Student: The target is a DUF2087 domain-containing protein from Dermabacter, possibly just one domain of it: MTATAHARNTDPHTSHEAAATVKVTRNRLALLTFIKTSMPRQFTDKQLVAAYTKAQGRPGVPEQAESGIRTRRKELADANLLHNIGTVRNGRRPEQLWEVAA

The starting binder is a nanobody, numbered sequentially along its chain: EVQLVESGGGLVQPGGSLRLSCAASDYSISFDIMGWYRQAPGKGREFVAAIDSGGNTLYADSVKGRFTISRDNSKNTVYLQMNSLRAEDTAVYYCAAESLDDPDKDYWGQGTQVTVSS

Modelled complex:
Amino acid sequence: MTATAHARNTDPHTSHEAAATVKVTRNRLALLTFIKTSMPRQFTDKQLVAAYTKAQGRPGVPEQAESGIRTRRKELADANLLHNIGTVRNGRRPEQLWEVAA
Amino acid sequence: EVQLVESGGGLVQPGGSLRLSCAASDYSISFDIMGWYRQAPGKGREFVAAIDSGGNTLYADSVKGRFTISRDNSKNTVYLQMNSLRAEDTAVYYCAAESLDDPDKDYWGQGTQVTVSS
């Protein structure tokens, strides 16, 4: 039996763009879940990147480049799923401190 | 082969509501992520909302507070409750899903038209 998931057959460019969008959505959800389950309550991007990079390849933790992790974290913050709660000094530069929004 | 079938689109006045449904026709596949995307004329397809099997949700900023995604895992069905509809919500709405068995393969429906017009 053949069951077909159909894209709009008159717009082939949309199917390629849609596939890329779905992958970004998957990675954003995976990062949110990772933050909720595997990060301390408060964390910096440096801590998040380090922890995620160490864990990727596990089920539910798809590989993401460091720049992708930072971009997905920014997107989550822009969507008000993460809150900036101040800074922490870790060397010469302050780092932004994040937590999951209530 | 899996078929995603959207329903619930239509014509509605500004401020009105619609509920979209998307069901998989083949119960032998379990999707980890299901979601809704939309495409207005002359624009690229954009993310609207997504939900994973654990109930975690994401929303586009433009729909947050107005749209609610939910799913019935026992039926491989995802819903989009759309409230306080605006003219800019006019688009073809597509259901999409990913399976753990093949994470590089996306499944898409044919789309359902939503038109918000007075």

How does it sit on the target?

Tutor: It has no reliably predicted position. All the structures and binding effects we discuss are computed, and none is an experimental result.

Student: What does L58->R + E98->S do, in the binder's CDR2 and CDR3?

Tutor: Predicted affinity decreases. The pair adds a positive charge and removes a negative one, but neither design has a dependable placement, so contacts cannot explain the loss.

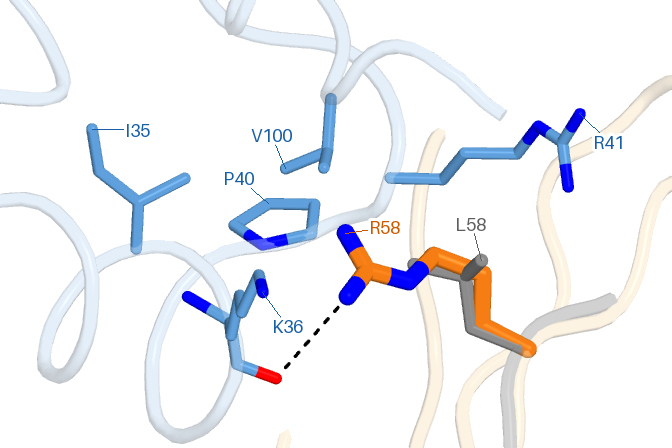
L58->R near target I35, K36 and R41, with the old binder laid onto the new pose; in close-ups the old side chain is gray, the new one orange and the target's residues blue. In every panel, a dashed line is a polar contact in that particular model; only those that persist from model to model count as bonds in the text.

Student: And D104->Y, in CDR3?

Tutor: Again predicted affinity decreases. Tyrosine offers more surface than aspartate, yet the binder still finds no definite site.

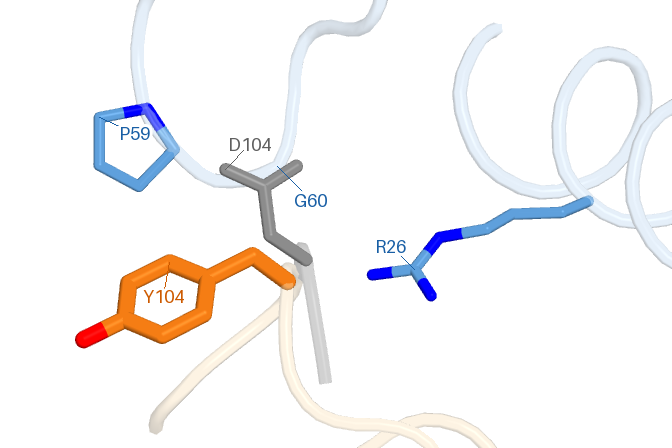
D104->Y near target R26, P59 and G60, with the old binder laid onto the new pose.

Student: What about I33->V in CDR1, as I33->V + D104->T?

Tutor: This decreases predicted affinity. One side chain shrinks and the other loses its charge, with the placement as uncertain as before.

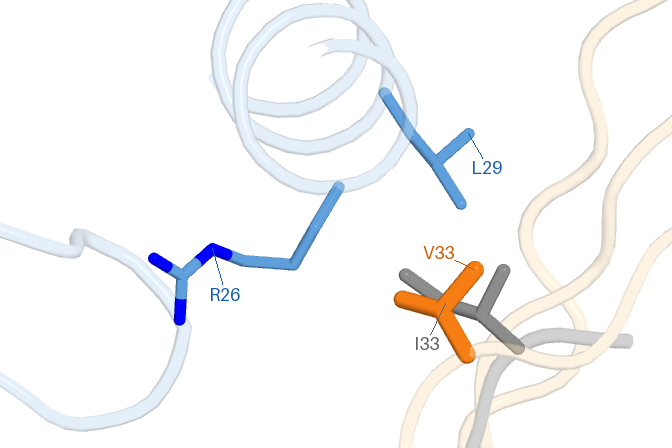
I33->V with target R26 and L29.

Student: How does L58->R fare alone?

Tutor: Predicted affinity decreases, so the arginine is unfavorable even without the serine. No trustworthy contacts show why, and the starting design remains the baseline.

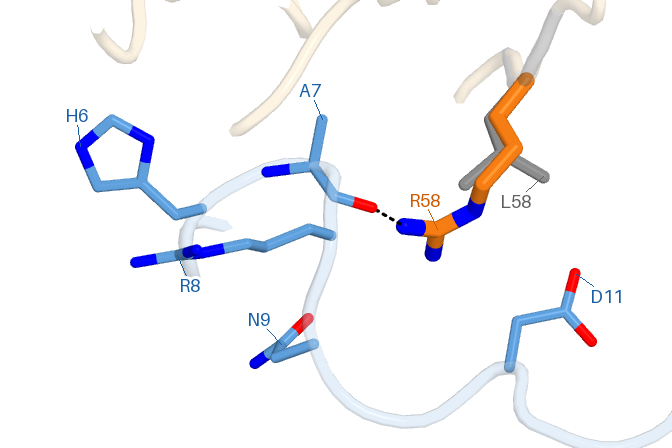
L58->R near target H6, R8 and D11, with the old binder laid onto the new pose.

Student: What happens with I33->Y + D104->S?

Tutor: Predicted affinity increases greatly, and this becomes the baseline. The binder now settles against a target helix. Its Y33 lies against target V22, T25, R26 and L29 and hydrogen-bonds to T25, while its S104 makes no lasting contact. The ring plausibly covers nonpolar surface while the hydroxyl fixes its position, though the two replacements are not separated here.

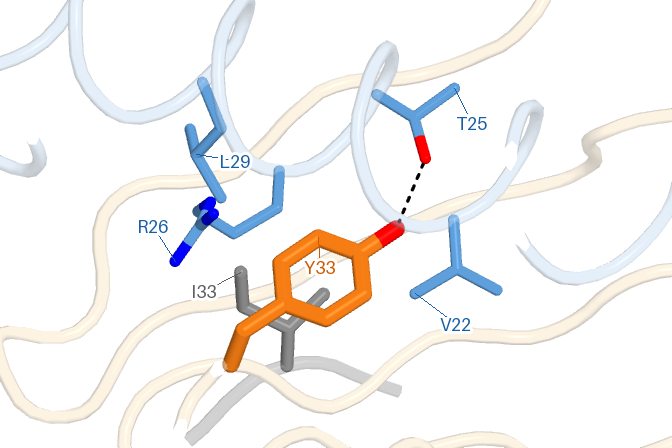
I33->Y with target V22, T25, R26 and L29.

Student: Suppose we take Y33->V + N56->V, in CDR1 and CDR2?

Tutor: There is a large decrease in predicted affinity, and the placement becomes uncertain. Valine has neither the reach nor the hydroxyl of Y33. The binder also gives up N56, which rests against target T33, so either loss may contribute.

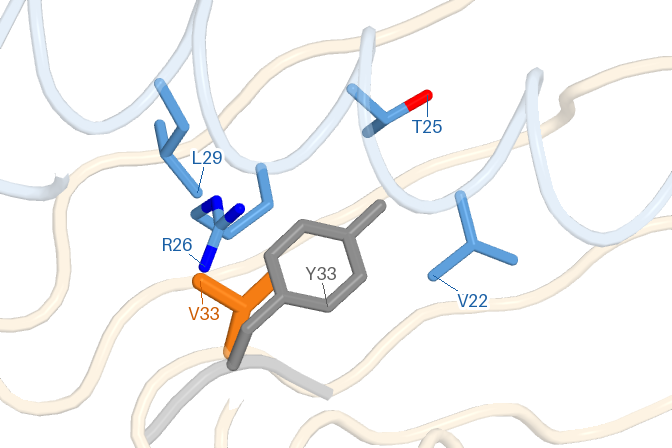
Y33->V with target V22, T25, R26 and L29.

Student: What does D106->V do in CDR3?

Tutor: It increases predicted affinity and is carried forward. The aspartate only grazes target A19 and V22, whereas the valine nestles against V22. A nonpolar side chain probably suits this patch better than a charge that prefers water.

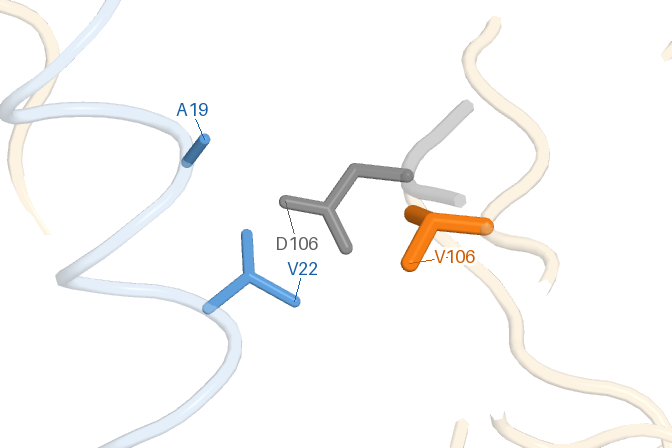
D106->V with target A19 and V22.

Student: And N56->E + P103->R, in CDR2 and CDR3?

Tutor: Predicted affinity increases, and both join the baseline. Binder N56 touches and hydrogen-bonds to target T33; the longer E56 instead lies along L29, L32 and K36, forming a salt bridge with K36. At binder position 103, proline's backbone hydrogen bond to target R26 gives way to a bond from arginine to the backbone of target R58. Either change could supply the gain.

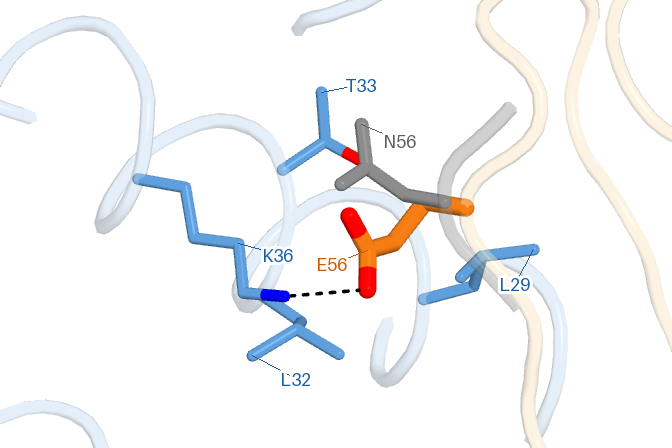
N56->E with target L29, L32, T33 and K36.

Student: How about L58->I + E98->M?

Tutor: Predicted affinity decreases sharply, and the binder loses its defined position. In the baseline, its L58 leans on target R28 and L29, and its E98 forms a salt bridge with R26. Isoleucine branches closer to the backbone and methionine has no charge, so both contacts are altered at once.

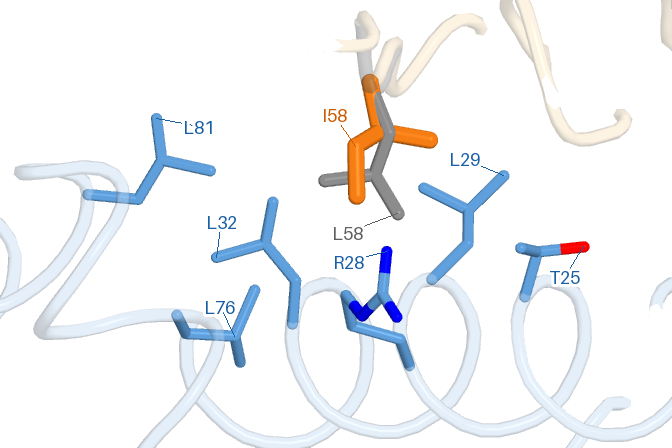
L58->I near target T25, R28 and L29, with the variant laid onto the earlier design's pose.

Student: What comes of E98->M + L100->G, both in CDR3?

Tutor: Predicted affinity increases, making this the baseline. M98 gives up the salt bridge but spreads across target V22, K23 and R26, plausibly using the nonpolar stems of the two basic residues. Binder L100 only brushes target G60, and the glycine has no regular partner. Binder A96 also gains contact with V22, and V106 with K23. The credit belongs to the pair, but since methionine is tolerated here, L58->I looks the likelier cause of the previous loss.

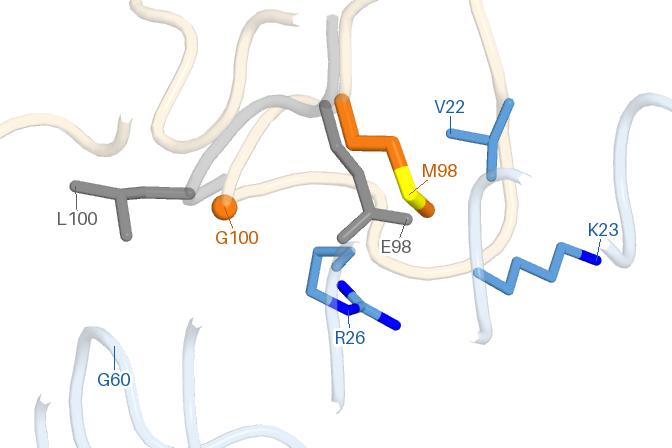
E98->M + L100->G with target V22, K23, R26 and G60.

Student: What if two starting residues return, with Y33->I + V106->D?

Tutor: The decrease in predicted affinity is large, and no clear placement survives. The binder gives up the tyrosine's packing and hydrogen bond, along with V106 against target A19, V22 and K23. An earlier baseline holds its position with D106, which points to the tyrosine as the greater loss.

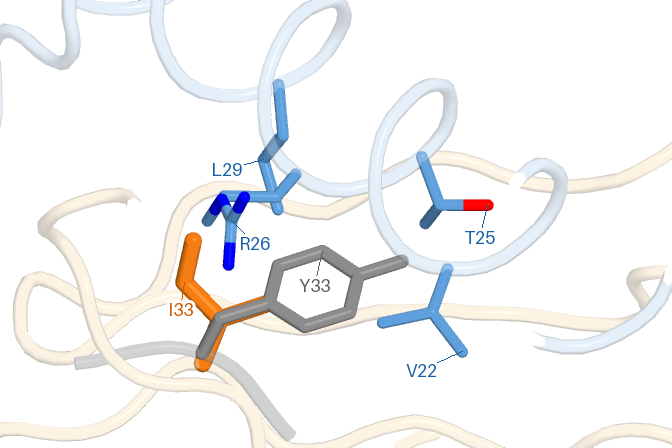
Y33->I with target V22, T25, R26 and L29.

Student: And T57->S + R103->K, in CDR2 and CDR3?

Tutor: Predicted affinity is essentially unchanged, so the baseline stays. Threonine and serine alike just skim target L29 and L32. Binder R103 by now only grazes target R26, and lysine grazes R26 and G57. Similar chemistry at marginal contacts seems to matter little.

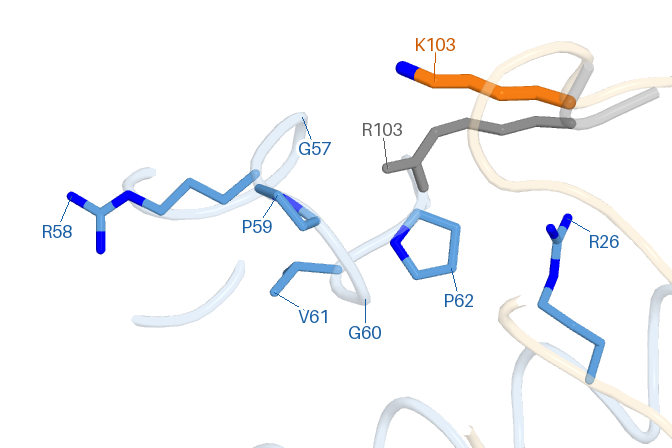
R103->K with target R26, G57 and R58.

Student: What about Y33->M + Y107->H, in CDR1 and CDR3?

Tutor: Predicted affinity decreases steeply, leaving the position unresolved. Binder Y107 has no persistent target contact, so suspicion falls on position 33. Methionine is long and nonpolar, but lacks the flat ring and the hydroxyl that bonds to target T25.

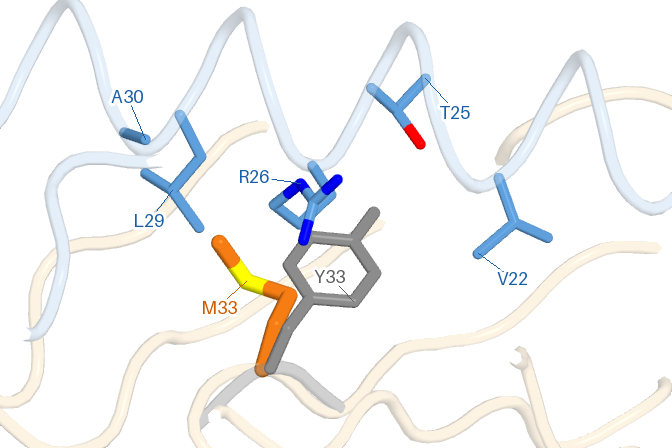
Y33->M near target V22, T25, R26 and L29, with the variant laid onto the earlier design's pose.

Student: How does L58->P + A96->V fare, in CDR2 and CDR3?

Tutor: It brings a large decrease in predicted affinity, with no reliable placement. Proline constrains the backbone and may not reach target R28 and L29 as leucine does. Valine could crowd the spot where binder A96 meets target V22. Neither explanation is isolated.

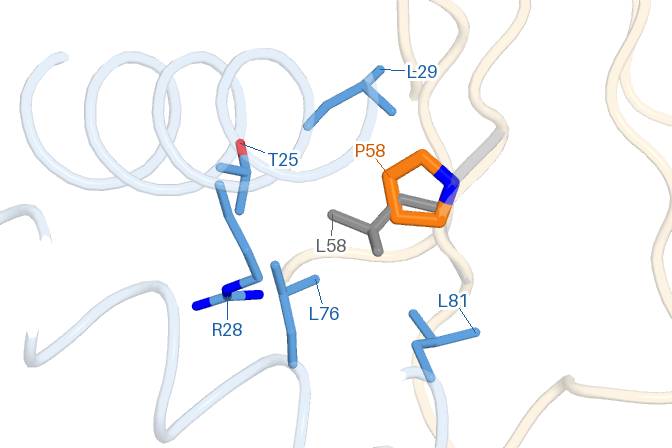
L58->P near target T25, R28 and L29, with the variant laid onto the earlier design's pose.

Student: And E56->N + R103->L?

Tutor: Predicted affinity decreases greatly, although the binder stays in place. N56 falls back to target T33, losing L29, L32 and the K36 salt bridge. L103 is marginal like the arginine, brushing target K23 and R26. A new salt bridge from binder D32 to R26 does not make up the difference. The contacts suggest that losing the glutamate matters most.

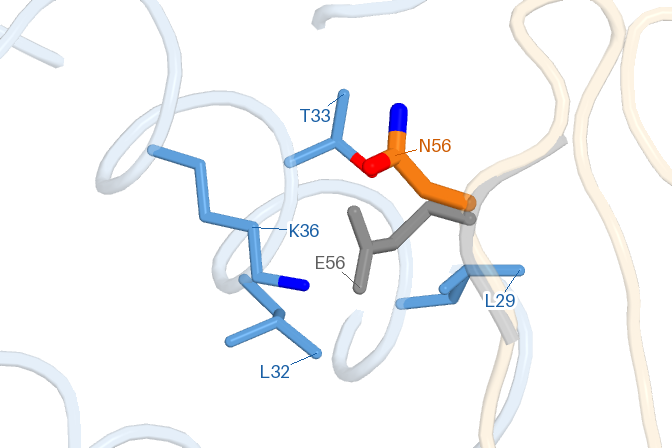
E56->N with target L29, L32, T33 and K36.

Student: What does Y33->D + L58->I do?

Tutor: Predicted affinity decreases heavily, and the placement is lost. Aspartate puts a short, charged group where the ring covers target V22 and L29, while isoleucine reshapes the contact with R28 and L29. Either could be responsible.

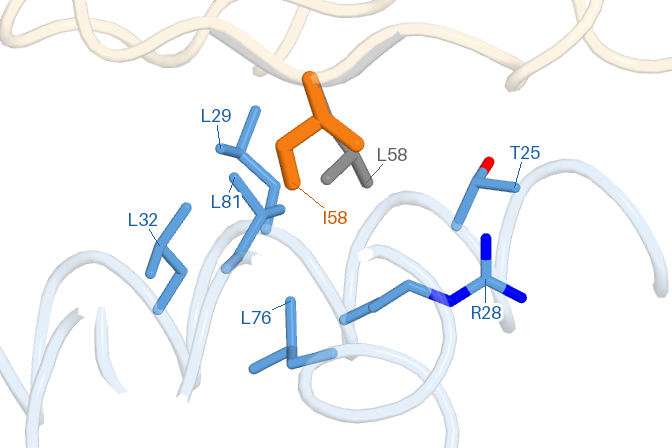
L58->I near target T25, R28 and L29, with the variant laid onto the earlier design's pose.

Student: Which design is best overall?

Tutor: The baseline reached with E98->M + L100->G. It carries I33->Y + N56->E + E98->M + L100->G + P103->R + D104->S + D106->V, with a confidently modelled interface and a large increase in predicted affinity over the start.

Its sequence is: EVQLVESGGGLVQPGGSLRLSCAASDYSISFDYMGWYRQAPGKGREFVAAIDSGGETLYADSVKGRFTISRDNSKNTVYLQMNSLRAEDTAVYYCAAMSGDDRSKVYWGQGTQVTVSS

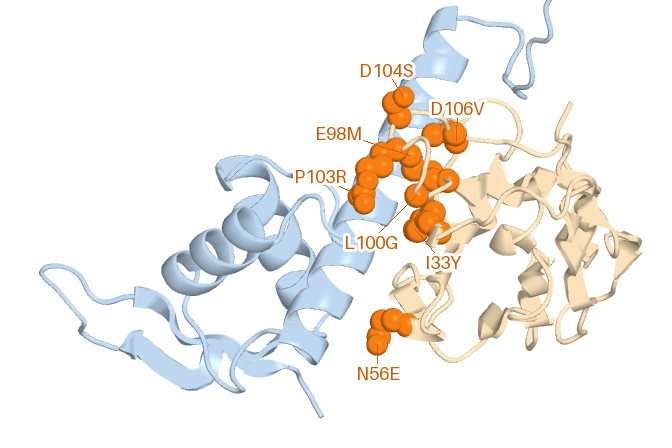
The whole final complex, with the target pale blue, the binder pale orange and the side chains that differ from the start as orange spheres.

Student: So what does this target want from a binder?

Tutor: The predictions favor covering its helical surface from A18 to K36. At the center they favor tyrosine at binder position 33, spanning target V22 to L29 and hydrogen-bonding to T25. Around target V22 they favor nonpolar side chains: binder A96, M98 and V106. Farther along, they favor binder L58 against target R28 and L29, and E56 reaching target K36.

Unchanged residues complete the modelled interface. Binder Y37 and F47 meet target T25, R45 and W108 meet A18, and D52 hydrogen-bonds to T33. Binder K64 bonds to the backbone of target A79, and the introduced S104 makes a backbone hydrogen bond to K23.

The predictions argue against trading Y33 for an aliphatic or acidic residue, replacing L58 even with isoleucine, or shortening E56 to asparagine, though most of that evidence comes from paired replacements. They also disfavor aspartate at binder position 106, while conservative swaps at 57 and 103 appear tolerated.